Interviewer: The target is purine nucleoside phosphorylase from a Bacteroidales bacterium.

Target sequence: MLLKYEILGAMIFDNSKSIPYAQFEILKPFEGKITHFVTTRNESLPPSTQNFFTIGLNGIVDNDIVLRNRRLLAEQMGFKSDSYVFASQIHSNKVAVVKNEDRGKGAFERSSYLCDIDAMITNIKGVCIVTQAADCVPILFYDPAKSVIGAAHAGWKGTVYKIPLEVVRAMSSEFGSNPKDILVGVGPSIGSCCYEVGNEVVELVKEAFGNIRELILNNNKFSKPVFDLWEANKQSLLECGIGEKNIEIASLCTKCHNRFFFSARAGDKGRFGAGIMMK

Starting minibinder: MPSEEEREARKRRLQKRAERLKRLKEKFAKQYIEVGKNIKDEEEKEKAQRKLMEQFLEAKQEYRKIEREIR

In silico complex, binder last:
């Protein structure tokens, strides 16, 4: 065996420990300063709640299972469960600045989530900000010049409201980040191969982006058009001055790769997480 | 037409180049962090970090091209 890691799309899969996870190639060389991960599901067995690795406290999967999964993940990645911060994720473009007193919010119960936001930024060390997904786009941000991290949840609404642009603006206004220094990972999410949308979504995409030629596509498998969330979020990042080479897109459709990632469109109730923490 | 041996030899050469580029990416990222810690003058620091970031991104781009070629 030549490598203990697998590369699928633009991501590096680490199967060397008890909990498999993925990482962005653009972020991994900074592992002396940050820890980051994208979790996967347990794909080795037929559908069973006992054998999949969800990190979403959603009231559908037993909370004790979710809390155990979160604890084991934190231990493997070198931190404690009270270092997590989770947001309620309401499909907005709202960004919160996470402060030290926010440590542990959402970690153990839904009632303590950071409310009514879909993205988090922080310069606090030892706080692991996590966004949850099952088809919606998780996006991680790192500014090595200012030592700032970010995590965003971008479904079609957050994408139309340009949440990546709002994150970058917040990093600049709160911490002095220059967009040219920011590295971005666009994580596993539903791809244009699978993401049918209705006319109401098409019209909102047109209002937000203008030229939709690269965003709203025809796919012979479907009677409705598909929405390219990856390209749309990339355009928002470029609009706010992130260099194209600074953007890494995983290019992993969660429905097509449902063996590795939960997909709401495929009927899954579990959620995977994308997290980042400064050491 | 290239033989199986020629294809395998080319693949090994590409894998060696990819591994070198991976090490260069890691080196540039480490140097970026060290410059941030060690240079006090903000203008000098920014200039050095900008150059290292460009080198890092160029190495990453070349690494991606080679990985695609191996496939």
């Amino acid at each position: 065996m030549l490598l203990k890691y697998e590369i699928l799309g633009a991501m590096i899969f680490d199967n060397s420990k008890s909990i498999p996870y993925a990482q962005f190639e653009i972020l991994k060389p900074f592992e002396g300063k940050i820890t980051h991960f994208v979790t996967t599901r347990n794909e080795s067995l037929p559908p069973s709640t006992q054998n999949f690795f969800t990190i979403g406290l959603n009231g559908i999967v037993d909370n004790d299972i979710v809390l155990r999964n979160r604890r084991l993940l934190a231990e493997q990645m070198g931190f404690k469960s009270d270092s997590y911060v989770f947001a309620s994720q309401i499909h907005s473009n709202k960004v919160a600045v996470v402060k030290n007193e926010d440590r542990g919010k959402g970690a153990f119960e839904r009632s303590s989530y950071l409310c009514d936001i879909d993205a988090m930024i922080t310069n606090i060390k030892g706080v692991c900000i996590v966004t949850q997904a099952a088809d919606c786009v998780p996006i991680l941000f790192y500014d090595p010049a200012k030592s700032v991290i970010g995590a965003a949840h971008a479904g079609w609404k957050g994408t139309v409201y340009k949440i990546p642009l709002e994150v970058v603006r917040a990093m600049s206004s709160e911490f002095g980040s220059n967009p040219k220094d920011i590295l971005v990972g666009v994580g596993p999410s539903i791809g244009s191969c699978c993401y049918e949308v209705g006319n109401e979504v098409v019209e909102l995409v047109k209002e937000a982006f203008g030229n939709i030629r690269e965003l709203i596509l025809n796919n012979n498998k479907f009677s409705k058009p598909v929405f390219d969330l990856w390209e749309a979020n990339k355009q928002s990042l470029l609009e706010c001055g992130i260099g194209e080479k600074n953007i890494e897109i995983a290019s992993l459709c969660t429905k097509c790769h449902n063996r590795f990632f939960f997909s709401a469109r495929a009927g899954d109730k579990g959620r995977f997480g994308a997290g980042i923490m400064m050491k | 037409m290239p033989s199986e041996e020629e294809r395998e030899a080319r693949k090994r050469r590409l894998q060696k180049r990819a591994e070198r580029l991976k090490r260069l990416k890691e080196k540039f990222a480490k140097q970026y962090i060290e410059v941030g810690k060690n240079i006090k003058d903000e203008e000098e620091k920014e200039k050095a970090q900008r150059k290292l970031m460009e080198q890092f991104l160029e190495a990453k781009q070349e690494y991606r091209k080679i990985e695609r070629e191996i496939r």

Designer: None of these binders has been made or tested, so every structure and outcome here is a prediction.

Interviewer: The first step is E67P, in the binder's second helix, where the glutamate has no lasting target contact. How well does the binder hold on afterwards?

Designer: Probably far less well than the starting design, our reference. The variant has no reliable placement on the target. Proline lacks the backbone NH a helix needs, so it may distort the end of this one.

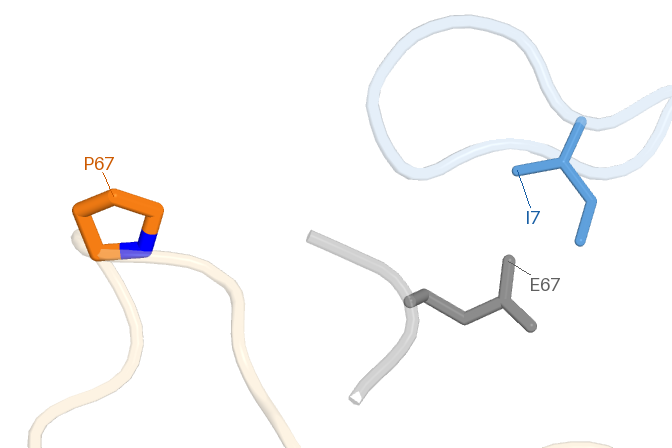
E67P overlaid on the reference pose near target I7, with the old side chain gray, the new one orange and target residues blue. These views use one predicted model apiece and draw its polar contacts as dashes; the text follows the consensus of the predictions, so the two can differ.

Interviewer: Binder Q15, in the first helix, also has no steady contact. Is Q15R bad news for binding?

Designer: Neither good nor bad, by the prediction, so the reference stays. Arginine finds no regular partner either, and its charge presumably lies too far from the target to matter.

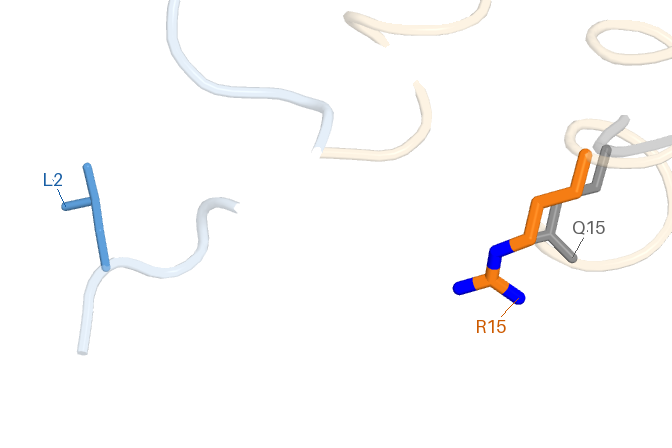
Q15R with target L2.

Interviewer: Binder E26, on the same helix, grazes target P29. Does E26I weaken or strengthen the association?

Designer: It is predicted to weaken it greatly, leaving the binding position uncertain. So slight a contact hardly explains that. Perhaps the helix tolerates a branched, nonpolar residue poorly here.

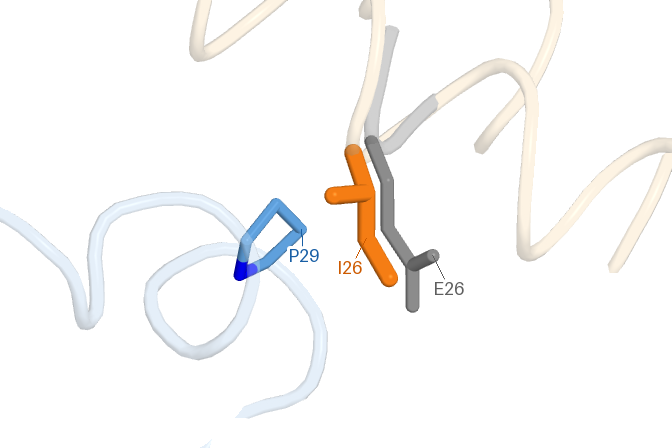
E26I overlaid on the reference pose, with target P29.

Interviewer: Binder F56, in the second helix, rests against target I26, P29 and F30. What is the impact of F56Y?

Designer: Predicted binding strength drops sharply, and no convincing complex emerges. Tyrosine adds only a hydroxyl, but this patch is hydrophobic. The likely cost is crowding, or burying a polar group without a partner.

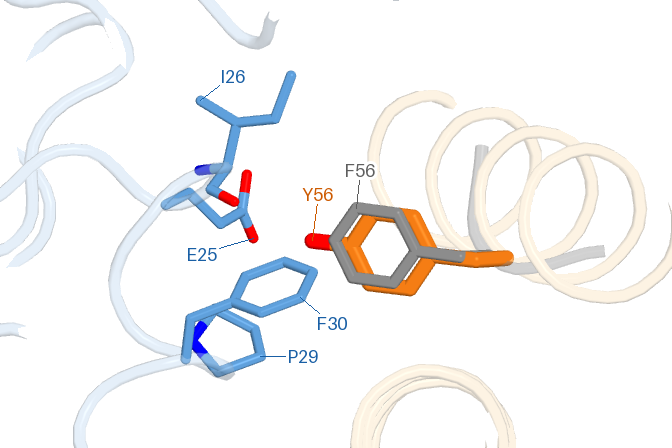
F56Y overlaid on the reference pose, with target E25, I26, P29 and F30.

Interviewer: Further along that helix, binder Y63 just brushes target E25. Were the binder to carry Y63F, how would it fare?

Designer: Likely far worse than the reference, with no dependable pose. Phenylalanine keeps the ring and loses the hydroxyl, which suggests that a hydrogen-bond donor is useful beside the target's carboxylate. The starting design remains the reference.

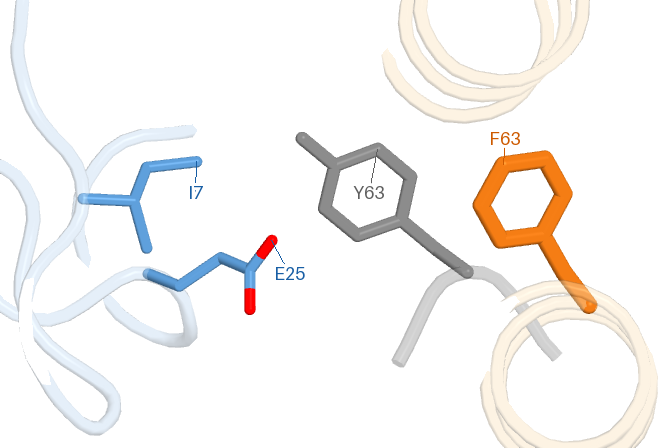
Y63F overlaid on the reference pose, with target I7 and E25.

Interviewer: Next door, binder R64 makes only glancing contact with target A10 and E25. How well does it bind after R64M?

Designer: Probably better than before, and this becomes the reference. Methionine settles against both A10 and E25. Arginine might seem the natural partner for a glutamate, but it was hardly engaged. A flexible, nonpolar chain seems to fit better against the alanine and the carbon stem of E25.

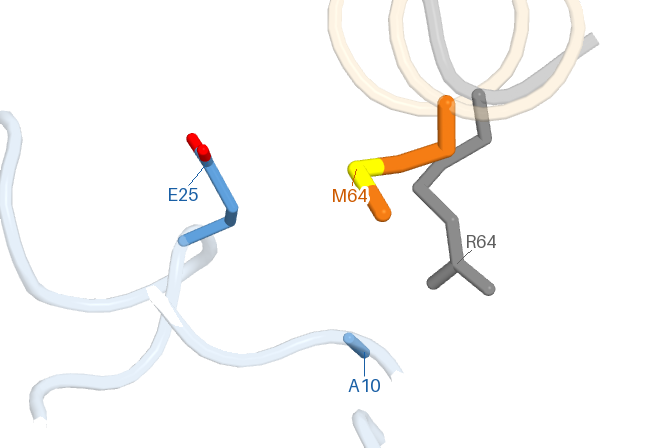
R64M with target A10 and E25.

Interviewer: With binder M64 now lying against those two residues, is M64I bad news?

Designer: Yes, very bad news in the prediction: the binder no longer has a well-defined position. Both residues are hydrophobic, so shape is the likely difference. Isoleucine is shorter and branches next to the backbone, and may not reach where methionine does. We keep M64.

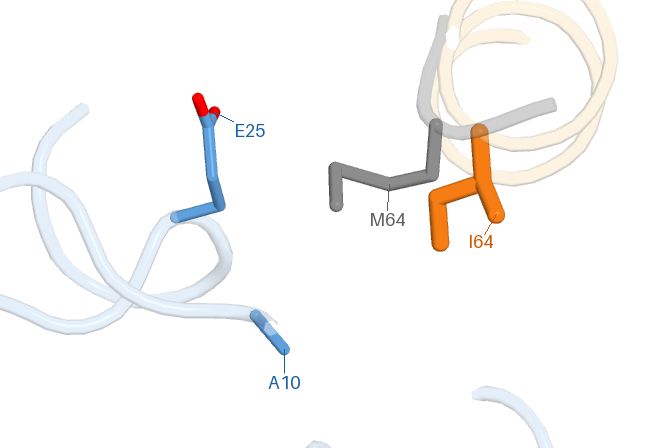
M64I with target A10 and E25.

Interviewer: Binder Q49, earlier in the second helix, lightly touches target A145. Does Q49L strengthen or weaken the association?

Designer: It is expected to weaken it severely, and the model cannot place the variant with confidence. Leucine suits helices and could in principle pack against alanine, so the contacts offer little explanation. Glutamine's polarity may matter.

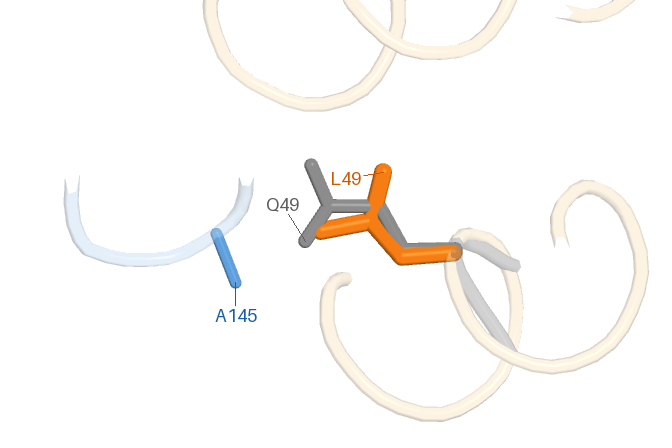
Q49L overlaid on the reference pose, with target A145.

Interviewer: In the first helix, binder A29 sits against target P29 and F30. What does A29V do to binding strength?

Designer: Computed binding falls steeply, with no trustworthy arrangement of the two proteins. Alanine probably lets the helix lie close to those rings, and valine's two extra carbons may push it away.

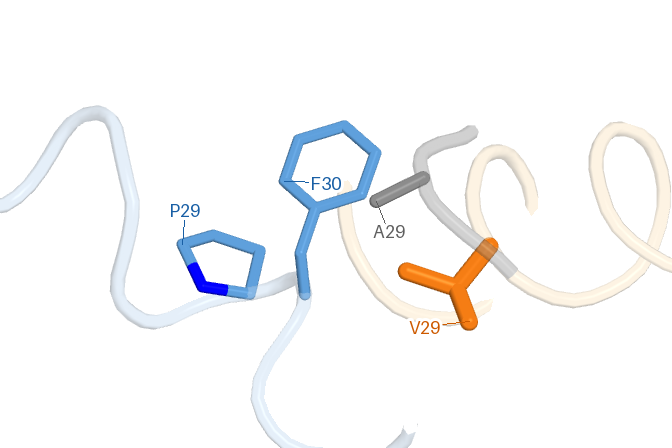
A29V overlaid on the reference pose, with target P29 and F30.

Interviewer: The binder ends in a loop, where R71 hydrogen-bonds to the backbone of target I7. How would it fare with R71W?

Designer: Likely much worse than the reference. Tryptophan leans on target E6, but the hydrogen bond is gone. Elsewhere, binder K37 comes close to target K33, bringing two positive charges together. The lost bond and that repulsion could both contribute.

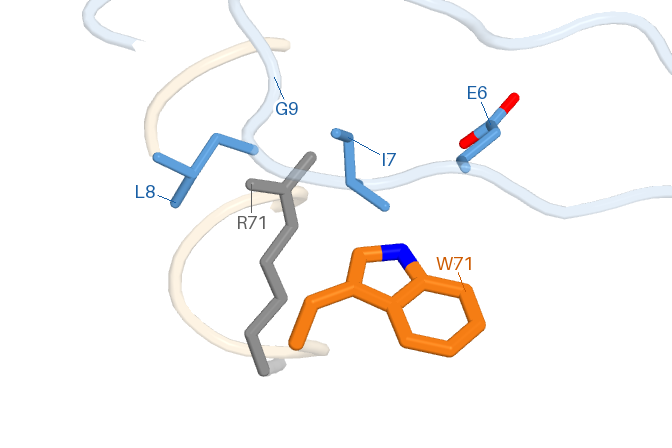
R71W with target E6, I7, L8 and G9.

Interviewer: Back to binder Q49 and its faint contact with target A145. How well does it bind after Q49I?

Designer: Probably far less well, again without a credible pose. Two differently shaped hydrophobic residues give the same result, which hints that this position needs glutamine's polar amide. R64M is still the only mutation carried forward.

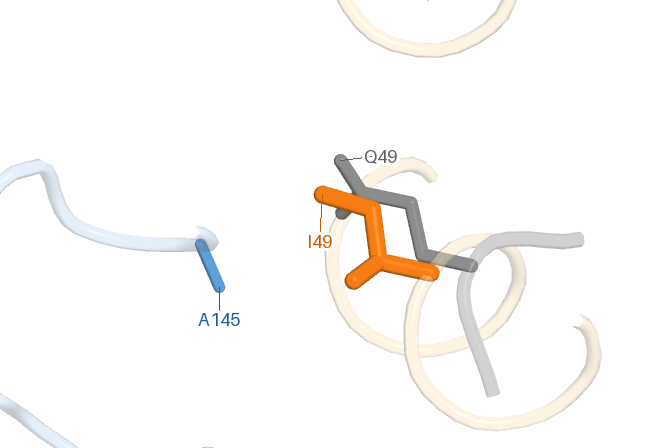
Q49I overlaid on the reference pose, with target A145.

Interviewer: Binder E67 still has no steady target contact. Is E67I bad news?

Designer: No, the prediction is good news, and it joins R64M in the reference. Isoleucine makes no steady contact at this step either, so the contacts don't explain the gain. Removing a negative charge near target E25 might help. Proline removes it too, but unlike isoleucine it breaks the helix's hydrogen bonding.

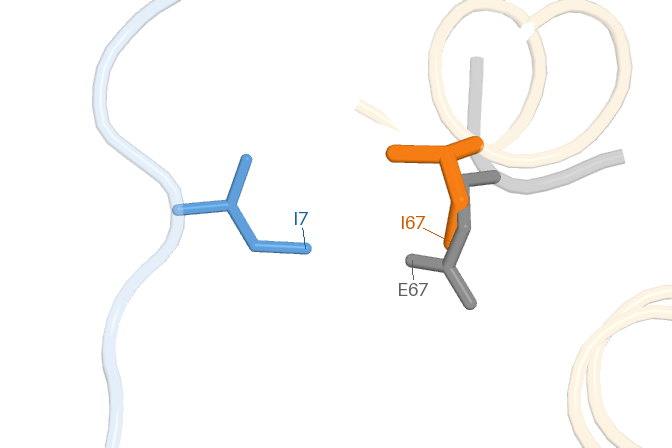
E67I with target I7.

Interviewer: Binder F28, in the first helix, has no persistent contact with the target. Does F28Y weaken or strengthen the association?

Designer: It is predicted to do neither, so we keep F28. Tyrosine also stays clear of the target. The hydroxyl that is so costly at position 56 seems harmless away from the interface.

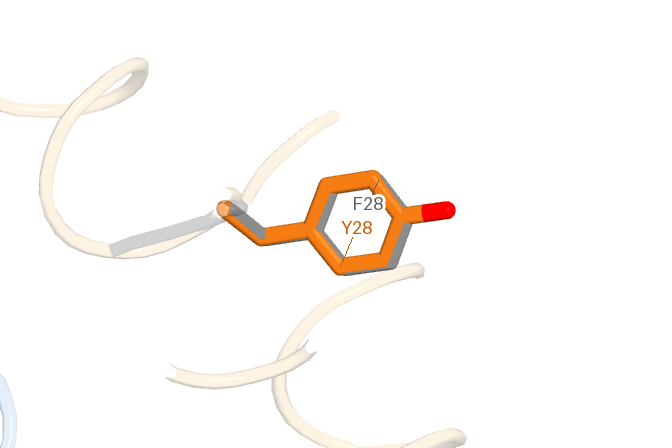
F28Y, with no target residue near enough to be drawn.

Interviewer: Binder K60, in the second helix, lies against target E25, I26 and E248, and forms a salt bridge with E248. What is the impact of K60H?

Designer: Predicted binding strength increases, and this becomes the reference. Histidine keeps the packing with E25 and I26 but gives up E248. Meanwhile, binder K25 gains a hydrogen bond to the backbone of target E25 and packs against target P29, and binder F56 reaches target L183. The compact ring may let both helices settle more snugly, outweighing the lost salt bridge.

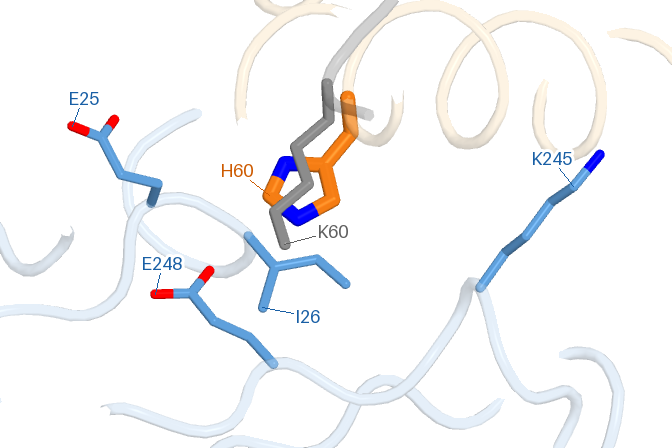
K60H with target E25, I26, K245 and E248.

Interviewer: Which design is best overall?

Designer: The one carrying K60H/R64M/E67I. It is predicted to bind far better than the start, and its interface is modelled with confidence.

Final sequence: MPSEEEREARKRRLQKRAERLKRLKEKFAKQYIEVGKNIKDEEEKEKAQRKLMEQFLEAHQEYMKIIREIR

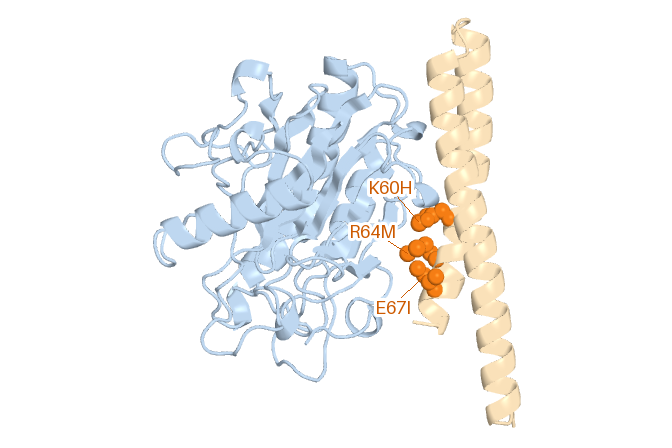
The final complex, with the target pale blue, the binder pale orange and the side chains that differ from the start as orange spheres.

Interviewer: What does this target want from a binder?

Designer: The predictions favor a close, nonpolar fit over target I26, P29, F30 and L183. Binder A29, I33, M53 and F56 supply it, with a small side chain at 29 and a ring without a hydroxyl at 56. Around them, binder Y32 covers target P144 and A145, while L57 and Q61 rest against target K245, which also forms a salt bridge with binder E58. Those flanking residues were not varied, so their importance is inferred from contacts alone.

The other focus is target E25. In the final model it forms salt bridges with binder K25 and R71 and a hydrogen bond with Y63, which fits the cost of removing that hydroxyl. Binder H60 and M64 pack against it, so a compact ring suits 60 and a long, flexible, nonpolar chain suits 64. Nearby, binder I67 now lies against target A10, and R71 hydrogen-bonds to the backbone of target A10 and M11.

The predictions argue against extra bulk at binder position 29, a hydroxyl at 56, isoleucine at 64, proline at 67, and giving up the polar groups of Y63 or R71. They also favor leaving binder E26 and Q49 polar, even though both only skim the target.